The target is a HEPN domain-containing protein from Bacteroidota, possibly a single domain of it.

Target sequence: MKNMSVAIDELHQKAMKLAEEAYDSKQAGKPESAQAAYLSAFEYEKAAAMLLINEYDHEPSRSVLFRSAACLLLNLPFPTLLHLREAERMVAHGLSGNPRQKLPMNCGRPGQN

Starting binder: MDLDELEDPEELEEEEEEIKRLMKRIKRLVKRNDDKTNELVKDFLDDAEEGGDGDEDERDFIRRWFKYQNRNEKYFYDVMEELDDDDEEEQ

Modelled complex:
């Protein structure tokens, strides 16, 4: 797990640098450059989050990464339906690691009826 | 897919409405995630005093993430505020 944490941190730092560039481009009236930078930032943040896709106990890092990936797509100047569906999938992944939600194991053990 | 070949103004308006509805739904899901995440981050950082080999590297990552989140939240909240205005009206 220590090597995974280093890889996640490196991917996340790349994503945040690109998100800063995207924000600056958006403020400078360059929405096409902002679009490209936000999409690149999203790919790096998604890659970081996906390293934890099956690590349900690796909280809070798992939830924050999936949330951040979705938010990068919500910042696109020109979002498409495909972008938004992918953002929804990212948030759904983040929510699936929260055992106090409606996870079946919490209240739905079939043998208990 | 032939989306650009559709020159029907009514279909374009329907697509724009679907985008708005989907953004609103995603906003709600993000807020649920934020409620979960804020609790976990606070508990995680408060447990730092237990001492032991804990996840010091992960704690540092979470602190750095939280600092970067302030800037990312600025970008994000502009979009979310527009959607919240619609929610406040509530049918």
């Amino acid at each position: 797990m220590k090597n995974m944490s280093v890889a996640i941190d490196e991917l996340h730092q790349k994503a945040m640098k690109l998100a800063e560039e995207a924000y600056d481009s958006k403020q400078a009236g360059k929405p096409e450059s902002a679009q490209a930078a936000y999409l690149s930032a999203f790919e790096y943040e998604k890659a970081a989050a996906m390293l934890l896709i099956n690590e349900y106990d690796h909280e809070p890092s798992r939830s924050v990464l999936f949330r951040s990936a979705a938010c990068l797509l919500l910042n696109l100047p020109f979002p498409t339906l495909l972008h938004l569906r992918e953002a929804e999938r990212m948030v759904a992944h983040g929510l699936s690691g929260n055992p106090r939600q409606k996870l079946p194991m919490n209240c739905g053990r079939p043998g208990q009826n | 897919m032939d989306l650009d070949e559709l020159e029907d103004p009514e279909e374009l308006e329907e697509e724009e409405e679907e985008i708005k509805r989907l953004m609103k739904r995603i906003k709600r899901l993000v807020k649920r995630n934020d409620d979960k995440t804020n609790e976990l981050v606070k508990d995680f950082l408060d447990d730092a005093e237990e001492g032991g080999d804990g996840d010091e590297d992960e704690r540092d990552f979470i602190r750095r993430w939280f600092k970067y989140q302030n800037r990312n939240e600025k970008y994000f909240y502009d979009v979310m505020e527009e959607l919240d205005d619609d929610d406040e009206e509530e049918q």

All structures and effects described here are computational predictions, not measurements.

The first mutant, Asp34→Gln + Lys36→Ser + Leu40→Met, is predicted to be neutral. Gln34 still touches target Arg67 but gives up the salt bridge, and Ser36 loses the lysine's bonds to target Glu59, Ser63 and Gly94. Met40 keeps the leucine's contacts with target Glu59 and Pro60 and adds Pro99, which may offset the losses. The starting binder remains the working design.

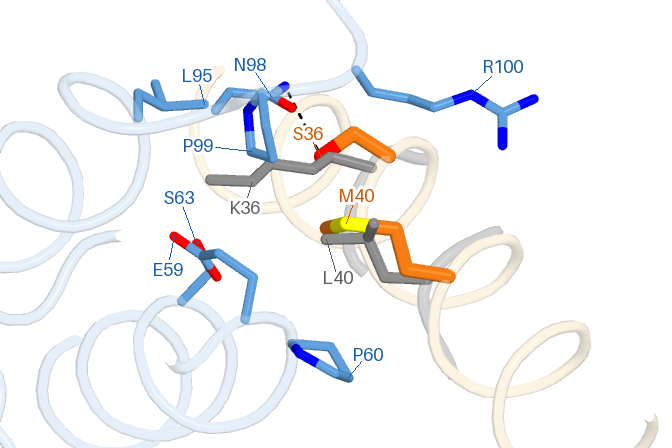
Leu40→Met and Lys36→Ser near target Glu59, Pro60, Ser63 and Pro99, with old side chains in gray, new ones in orange and target residues in blue. Throughout, dashed lines are the polar contacts of just the one model drawn; some don't hold up in repeat predictions, and the text doesn't count them.

Arg25→Gln + Leu29→Met + Glu58→Leu is predicted to be strongly deleterious and is dropped. The mutant cannot be placed reliably on the target, so only the old contacts offer clues. In the binder's first helix, Arg25 pairs with target Glu88 and Leu29 rests on target Val91 and Leu95. In the second, Glu58 hydrogen-bonds to target His58 and Ser61, which a leucine side chain cannot do. Any of the edits could be responsible.

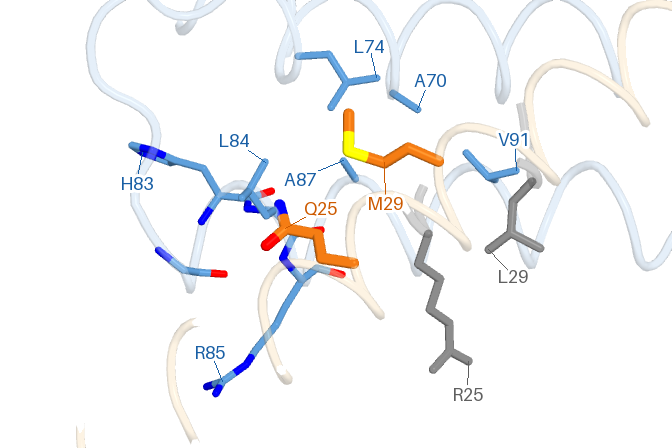
Leu29→Met and Arg25→Gln, laid onto the earlier design's pose, with target Leu84, Arg85, Ala87 and Val91.

For Val30→Lys, the predicted effect is beneficial, and this mutant becomes the working design. The valine, in the first helix, lies against target Arg67 and Cys71. The lysine reaches target Leu74, although it also brings a positive charge close to Arg67. Its long hydrocarbon stem may gain more than the repulsion costs. Neighboring binder residues adjust too: Asn33 trades target Arg67 for Gly94, and Asp34 gains a backbone hydrogen bond to Arg67.

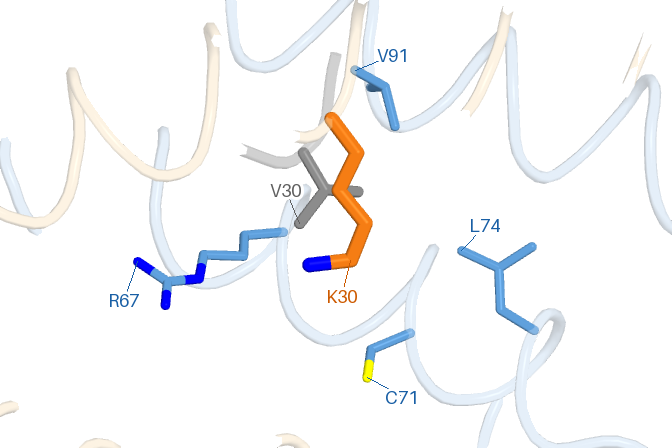
Val30→Lys with target Arg67, Cys71, Leu74 and Val91.

Met23→Val + Asn38→Tyr + Val41→Trp is predicted to be highly deleterious, yields no trustworthy pose and is discarded. In the working design, Met23 touches target Leu84, Asn38 hydrogen-bonds to target Arg67, and Val41 sits on target Pro60. The shorter valine may fall short of Leu84, or the two large rings may crowd the interface.

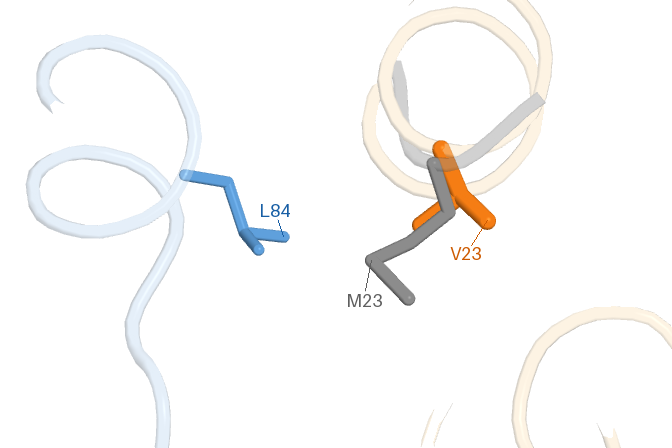
Met23→Val beside target Leu84.

The prediction for Lys36→Ala + Arg71→Lys + Phe76→Leu is neutral, so the working design stays. Ala36 loses the salt bridge to target Glu59 and the nearby hydrogen bonds, and Lys71 does not maintain the arginine's pairing with target Glu20. Leu76 keeps the contact with target Leu74 and adds Cys71. Binder Lys36 has now been removed twice at no net cost, suggesting that its many polar contacts contribute little.

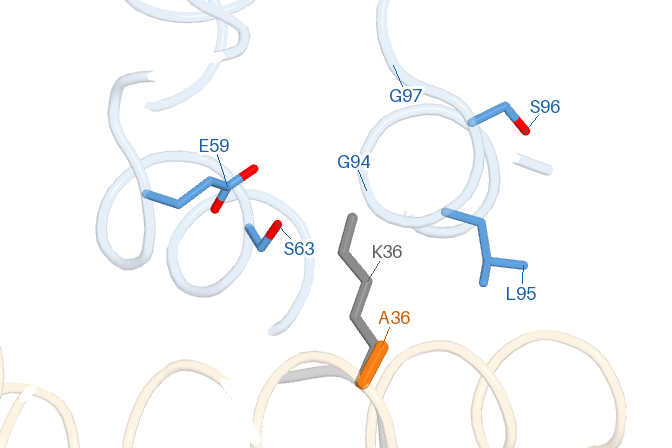
Lys36→Ala with target Glu59, Ser63, Gly94 and Gly97.

Asn38→Ala + Arg59→Val + Tyr75→Asp is predicted to be deleterious and is not kept. Ala38 cannot hydrogen-bond to target Arg67, and Asp75 loses the tyrosine's contact with target Tyr23. Binder position 59 has no lasting contact either way. Binder Asp34 also loses its backbone bond to Arg67, so a looser hold on that arginine is one possible cause.

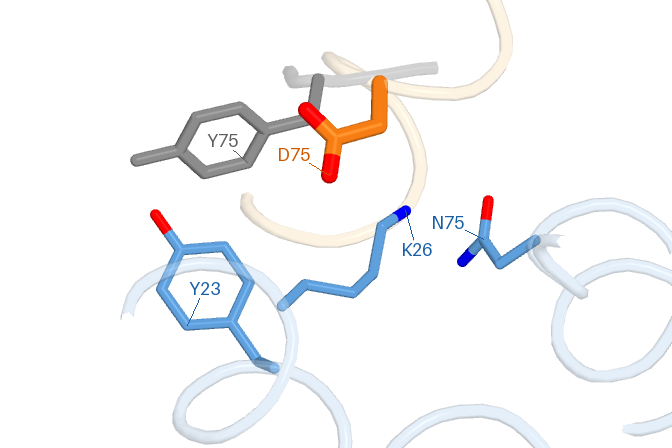
Tyr75→Asp near target Tyr23, Lys26 and Asn75.

Phe61→Met + Trp65→Tyr + Tyr75→Asn, all in the second helix, is predicted to be beneficial and is adopted as the working design. Met61 retains the phenylalanine's contacts with target His12, Ser61 and Leu65, trades Ile8 for Val64, and makes a backbone hydrogen bond to His12. Tyr65 covers target Val64, Arg67 and Ser68 as the tryptophan does, but hydrogen-bonds to Arg67 instead of Val64 and Ser68. The new Asn75 leaves target Tyr23 and only grazes the target's own Asn75. A flexible methionine and a smaller ring may let the helix settle better, though no edit can be credited separately.

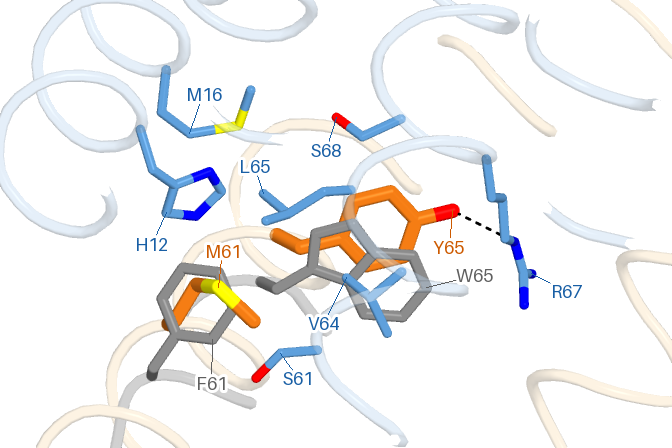
Trp65→Tyr and Phe61→Met with target His12, Ser61, Val64, Leu65, Arg67 and Ser68.

Asn33→Ile alone is predicted to be strongly deleterious and is rejected. Local contacts do not explain this, since the isoleucine keeps target Gly94 and Leu95 and adds Arg67 and Val91. On the other helix, however, binder Gln69 loses its contact with target Met16 and its hydrogen bonds to target Ser68. The branched side chain may shift the binder enough to cost it contacts elsewhere.

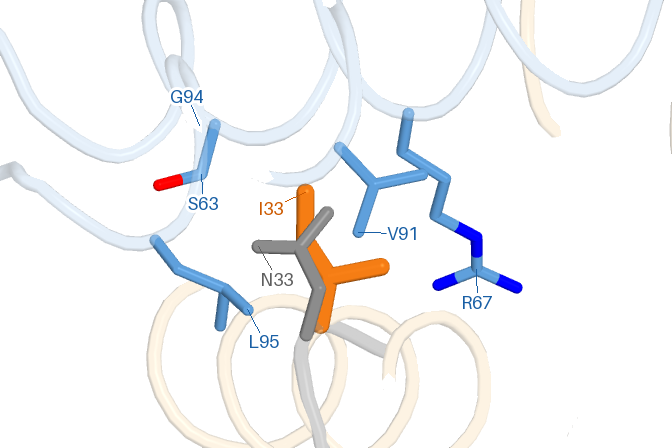
Asn33→Ile with target Arg67, Val91, Gly94 and Leu95.

Asp57→Leu is predicted to make no real difference, and the working design is unchanged. The aspartate, in the second helix, has no persistent partner, whereas the leucine touches target Ser5, Val6 and Asp9. This partly polar edge of the site seems to offer little reward for extra hydrophobic contact.

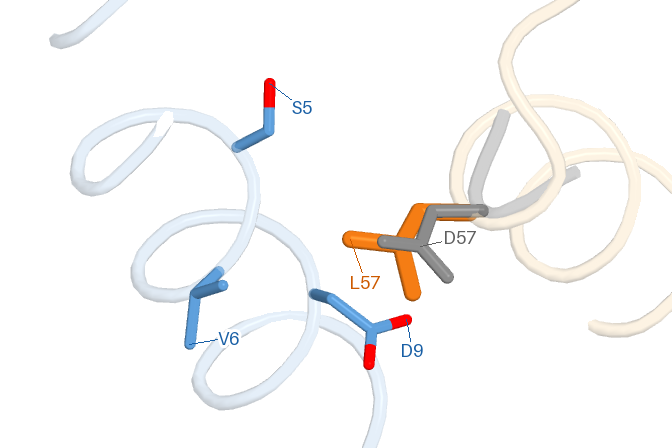
Asp57→Leu with target Ser5, Val6 and Asp9.

A deleterious effect is predicted for Leu3→Asp + Asp57→Leu + Asn72→Asp, which is set aside. Binder position 3 lies in a loop and does not engage the target, and Leu57, neutral alone, again touches target Ser5 and Asp9. Asp72 keeps the asparagine's hydrogen bonds and packing with target Tyr38 and Asn75. No lost contact accounts for the result, but a negative charge may be costly at this spot.

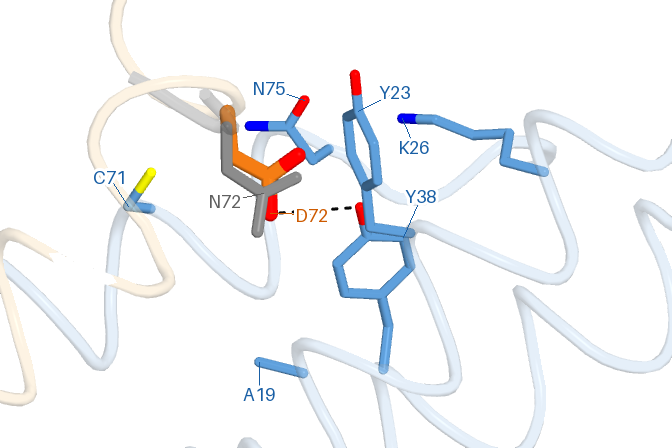
Asn72→Asp with target Tyr23, Tyr38, Cys71 and Asn75.

Lys30→Ala is predicted to be severely deleterious, so the lysine stays. Alanine removes both the positive charge near target Arg67 and the reach to target Leu74, and the complex no longer has a dependable pose. Taken with the earlier valine, this suggests that side-chain length matters more here than relief from repulsion.

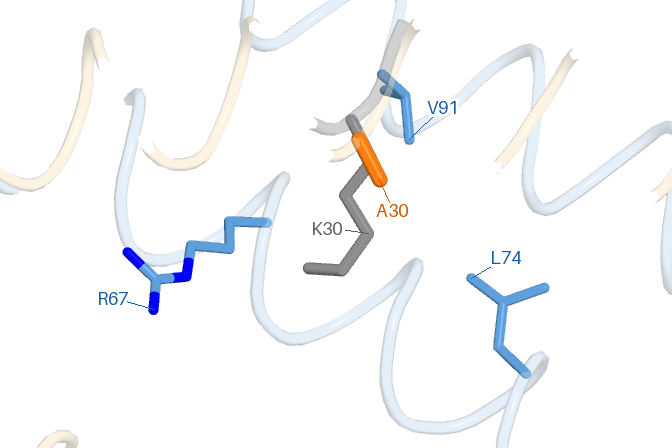
Lys30→Ala with target Arg67, Leu74 and Val91.

With Met1→Asn + Leu3→Asp + Asn72→Asp, the prediction is strongly deleterious, and the mutant is dropped. The two loop positions have no stable target contact before or after, and Asp72 again preserves the contacts with target Tyr38 and Asn75. Asp72 is the only interface edit and so the leading suspect, but the contacts do not explain why the loss is larger this time.

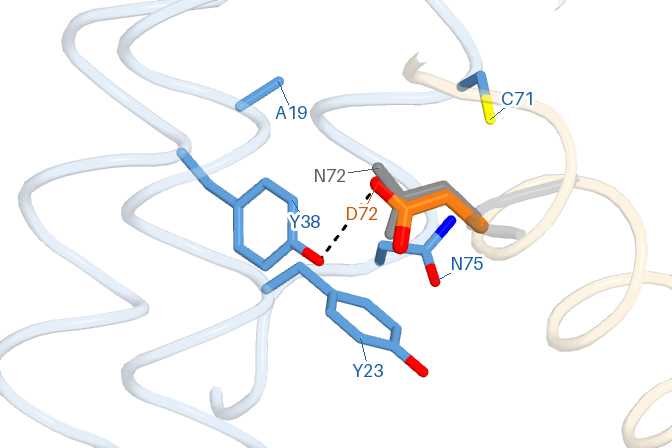
Asn72→Asp with target Ala19, Tyr23, Tyr38 and Asn75.

Asn33→Ile + Glu39→Pro + Gln69→Gly is predicted to be highly deleterious and is not carried forward. Ile33 makes the same contacts as it does alone, where it already causes a large loss. Gly69 gives up the glutamine's hydrogen bonds to target Ser68 and its packing on Leu72, and binder Lys30 leaves target Leu74. Pro39, like the glutamate, makes no lasting contact, but proline and glycine both tend to destabilize helices.

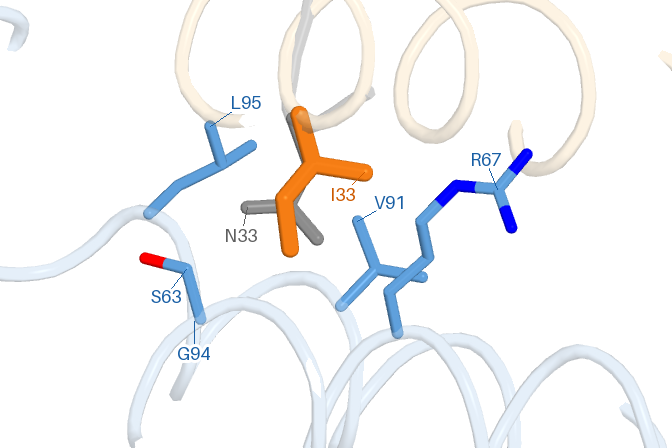
Asn33→Ile with target Ser63, Arg67, Val91, Gly94 and Leu95.

Asp34→Glu is predicted to be strongly deleterious, and the aspartate is retained. The glutamate has the same charge and still touches target Arg67, but the salt bridge is gone. Binder Lys30 also loses target Leu74, and binder Asn33 loses target Gly94. One extra methylene appears to upset this cluster. Gln34 also lacks the salt bridge yet belongs to a neutral mutant, so the aspartate may matter mainly once Lys30 is present.

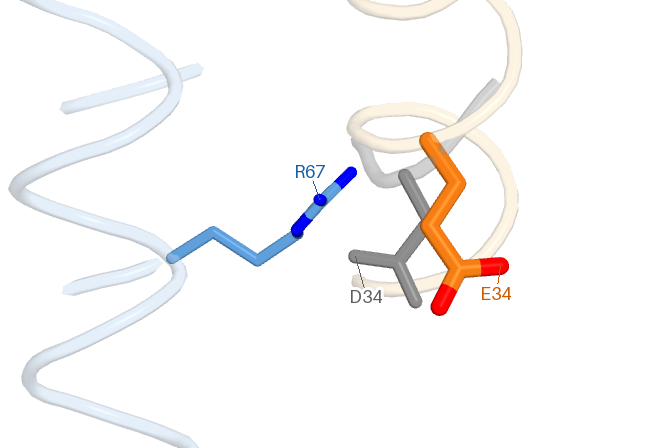
Asp34→Glu beside target Arg67.

Lys30→Arg + Thr37→Val + Asn38→Tyr is predicted to have a large deleterious effect and is discarded. Arg30 keeps a positive charge near target Arg67 without the lysine's contact with Leu74. Val37 still touches target Ser63 and Arg67 but loses Val64, and Tyr38 lacks the asparagine's hydrogen bond to Arg67. All three edits disturb the same region, and their shares cannot be separated.

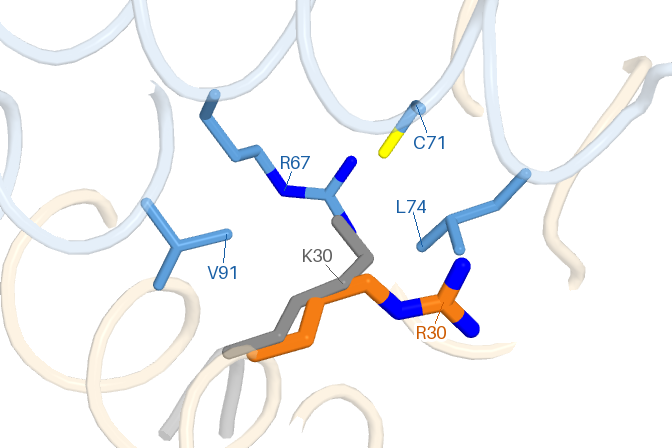
Lys30→Arg with target Arg67, Cys71, Leu74 and Val91.

On its own, Leu3→Asp is predicted to be neutral, leaving the working design as it is. Neither side chain engages the target from this loop. With Leu3→Asp and Asp57→Leu each neutral alone, Asn72→Asp is the likeliest source of the loss when the three are combined.

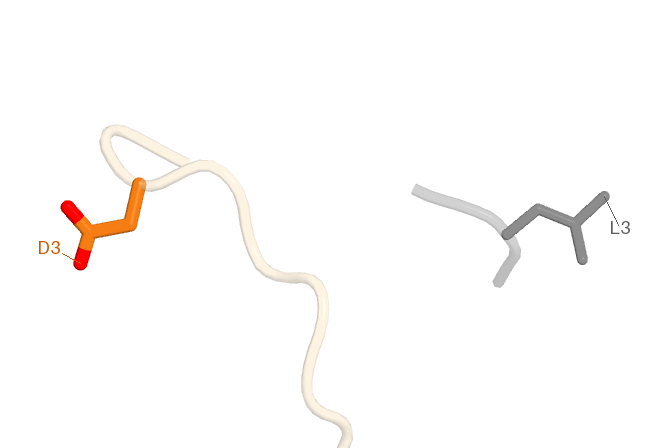
Leu3→Asp, with the old binder laid onto the new pose and no target residue close enough to be drawn.

Lys36→Asn + Tyr65→Ser + Phe76→Asp is predicted to be severely deleterious and is rejected. Ser65 only brushes the target, whereas the tyrosine covers target Val64, Arg67 and Ser68 and hydrogen-bonds to Arg67. Asp76 loses the phenylalanine's contact with target Leu74, which binder Lys30 also leaves. Asn36 drops the lysine's polar bonds, but earlier mutants tolerate that, so the loss of the two aromatic rings is the more plausible cause.

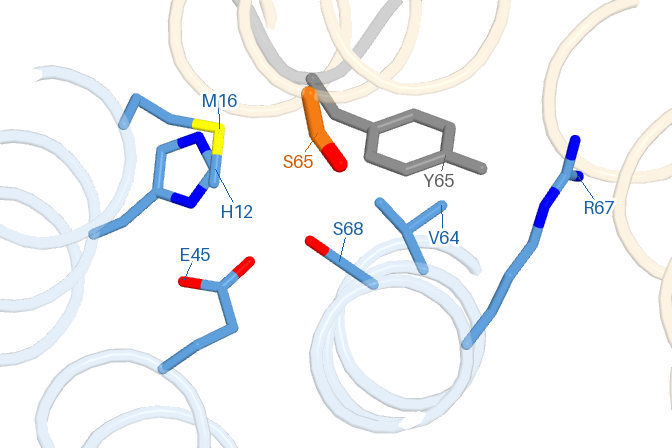
Tyr65→Ser with target His12, Met16, Val64, Arg67 and Ser68.

The best design overall carries Val30→Lys + Phe61→Met + Trp65→Tyr + Tyr75→Asn. It has a confidently modelled interface and is predicted to be far better than the starting binder.

Final binder: MDLDELEDPEELEEEEEEIKRLMKRIKRLKKRNDDKTNELVKDFLDDAEEGGDGDEDERDMIRRYFKYQNRNEKNFYDVMEELDDDDEEEQ

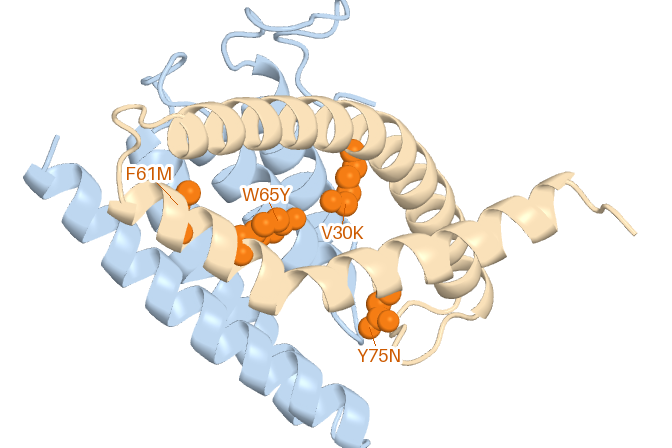
The final complex, with the target in pale blue, the binder in pale orange and the side chains that differ from the start as orange spheres.

The predictions favor a binder whose two helices closely surround target Arg67. The clearest preferences, from single edits, are on the first helix: lysine at 30, long enough to reach target Leu74; asparagine rather than isoleucine at 33, against target Gly94 and Leu95; and aspartate rather than glutamate at 34, paired with Arg67. Binder Thr37, Asn38 and Glu73 also meet Arg67, and every mutant replacing Asn38 fares worse, though always alongside other edits. Binder Ile19, Leu22, Met23 and Ile26 supply hydrophobic cover for target Leu84, with salt bridges from Glu18 and Arg25 to target Arg85 and Glu88 beside them.

On the second helix, where the evidence comes from combined edits, the predictions favor methionine at 61 against target His12, Val64 and Leu65, and an aromatic residue at 65 over target Val64, Arg67 and Ser68. They also favor uncharged amides at 69 and 72, for target Ser68 and Tyr38, and a hydrophobic residue at 76 for target Leu74. Binder positions 3, 36 and 57 appear tolerant. The changes to avoid are alanine at 30, hydrophobic bulk at 33, a longer acid at 34 and, probably, a negative charge at 72 or a small residue at 65.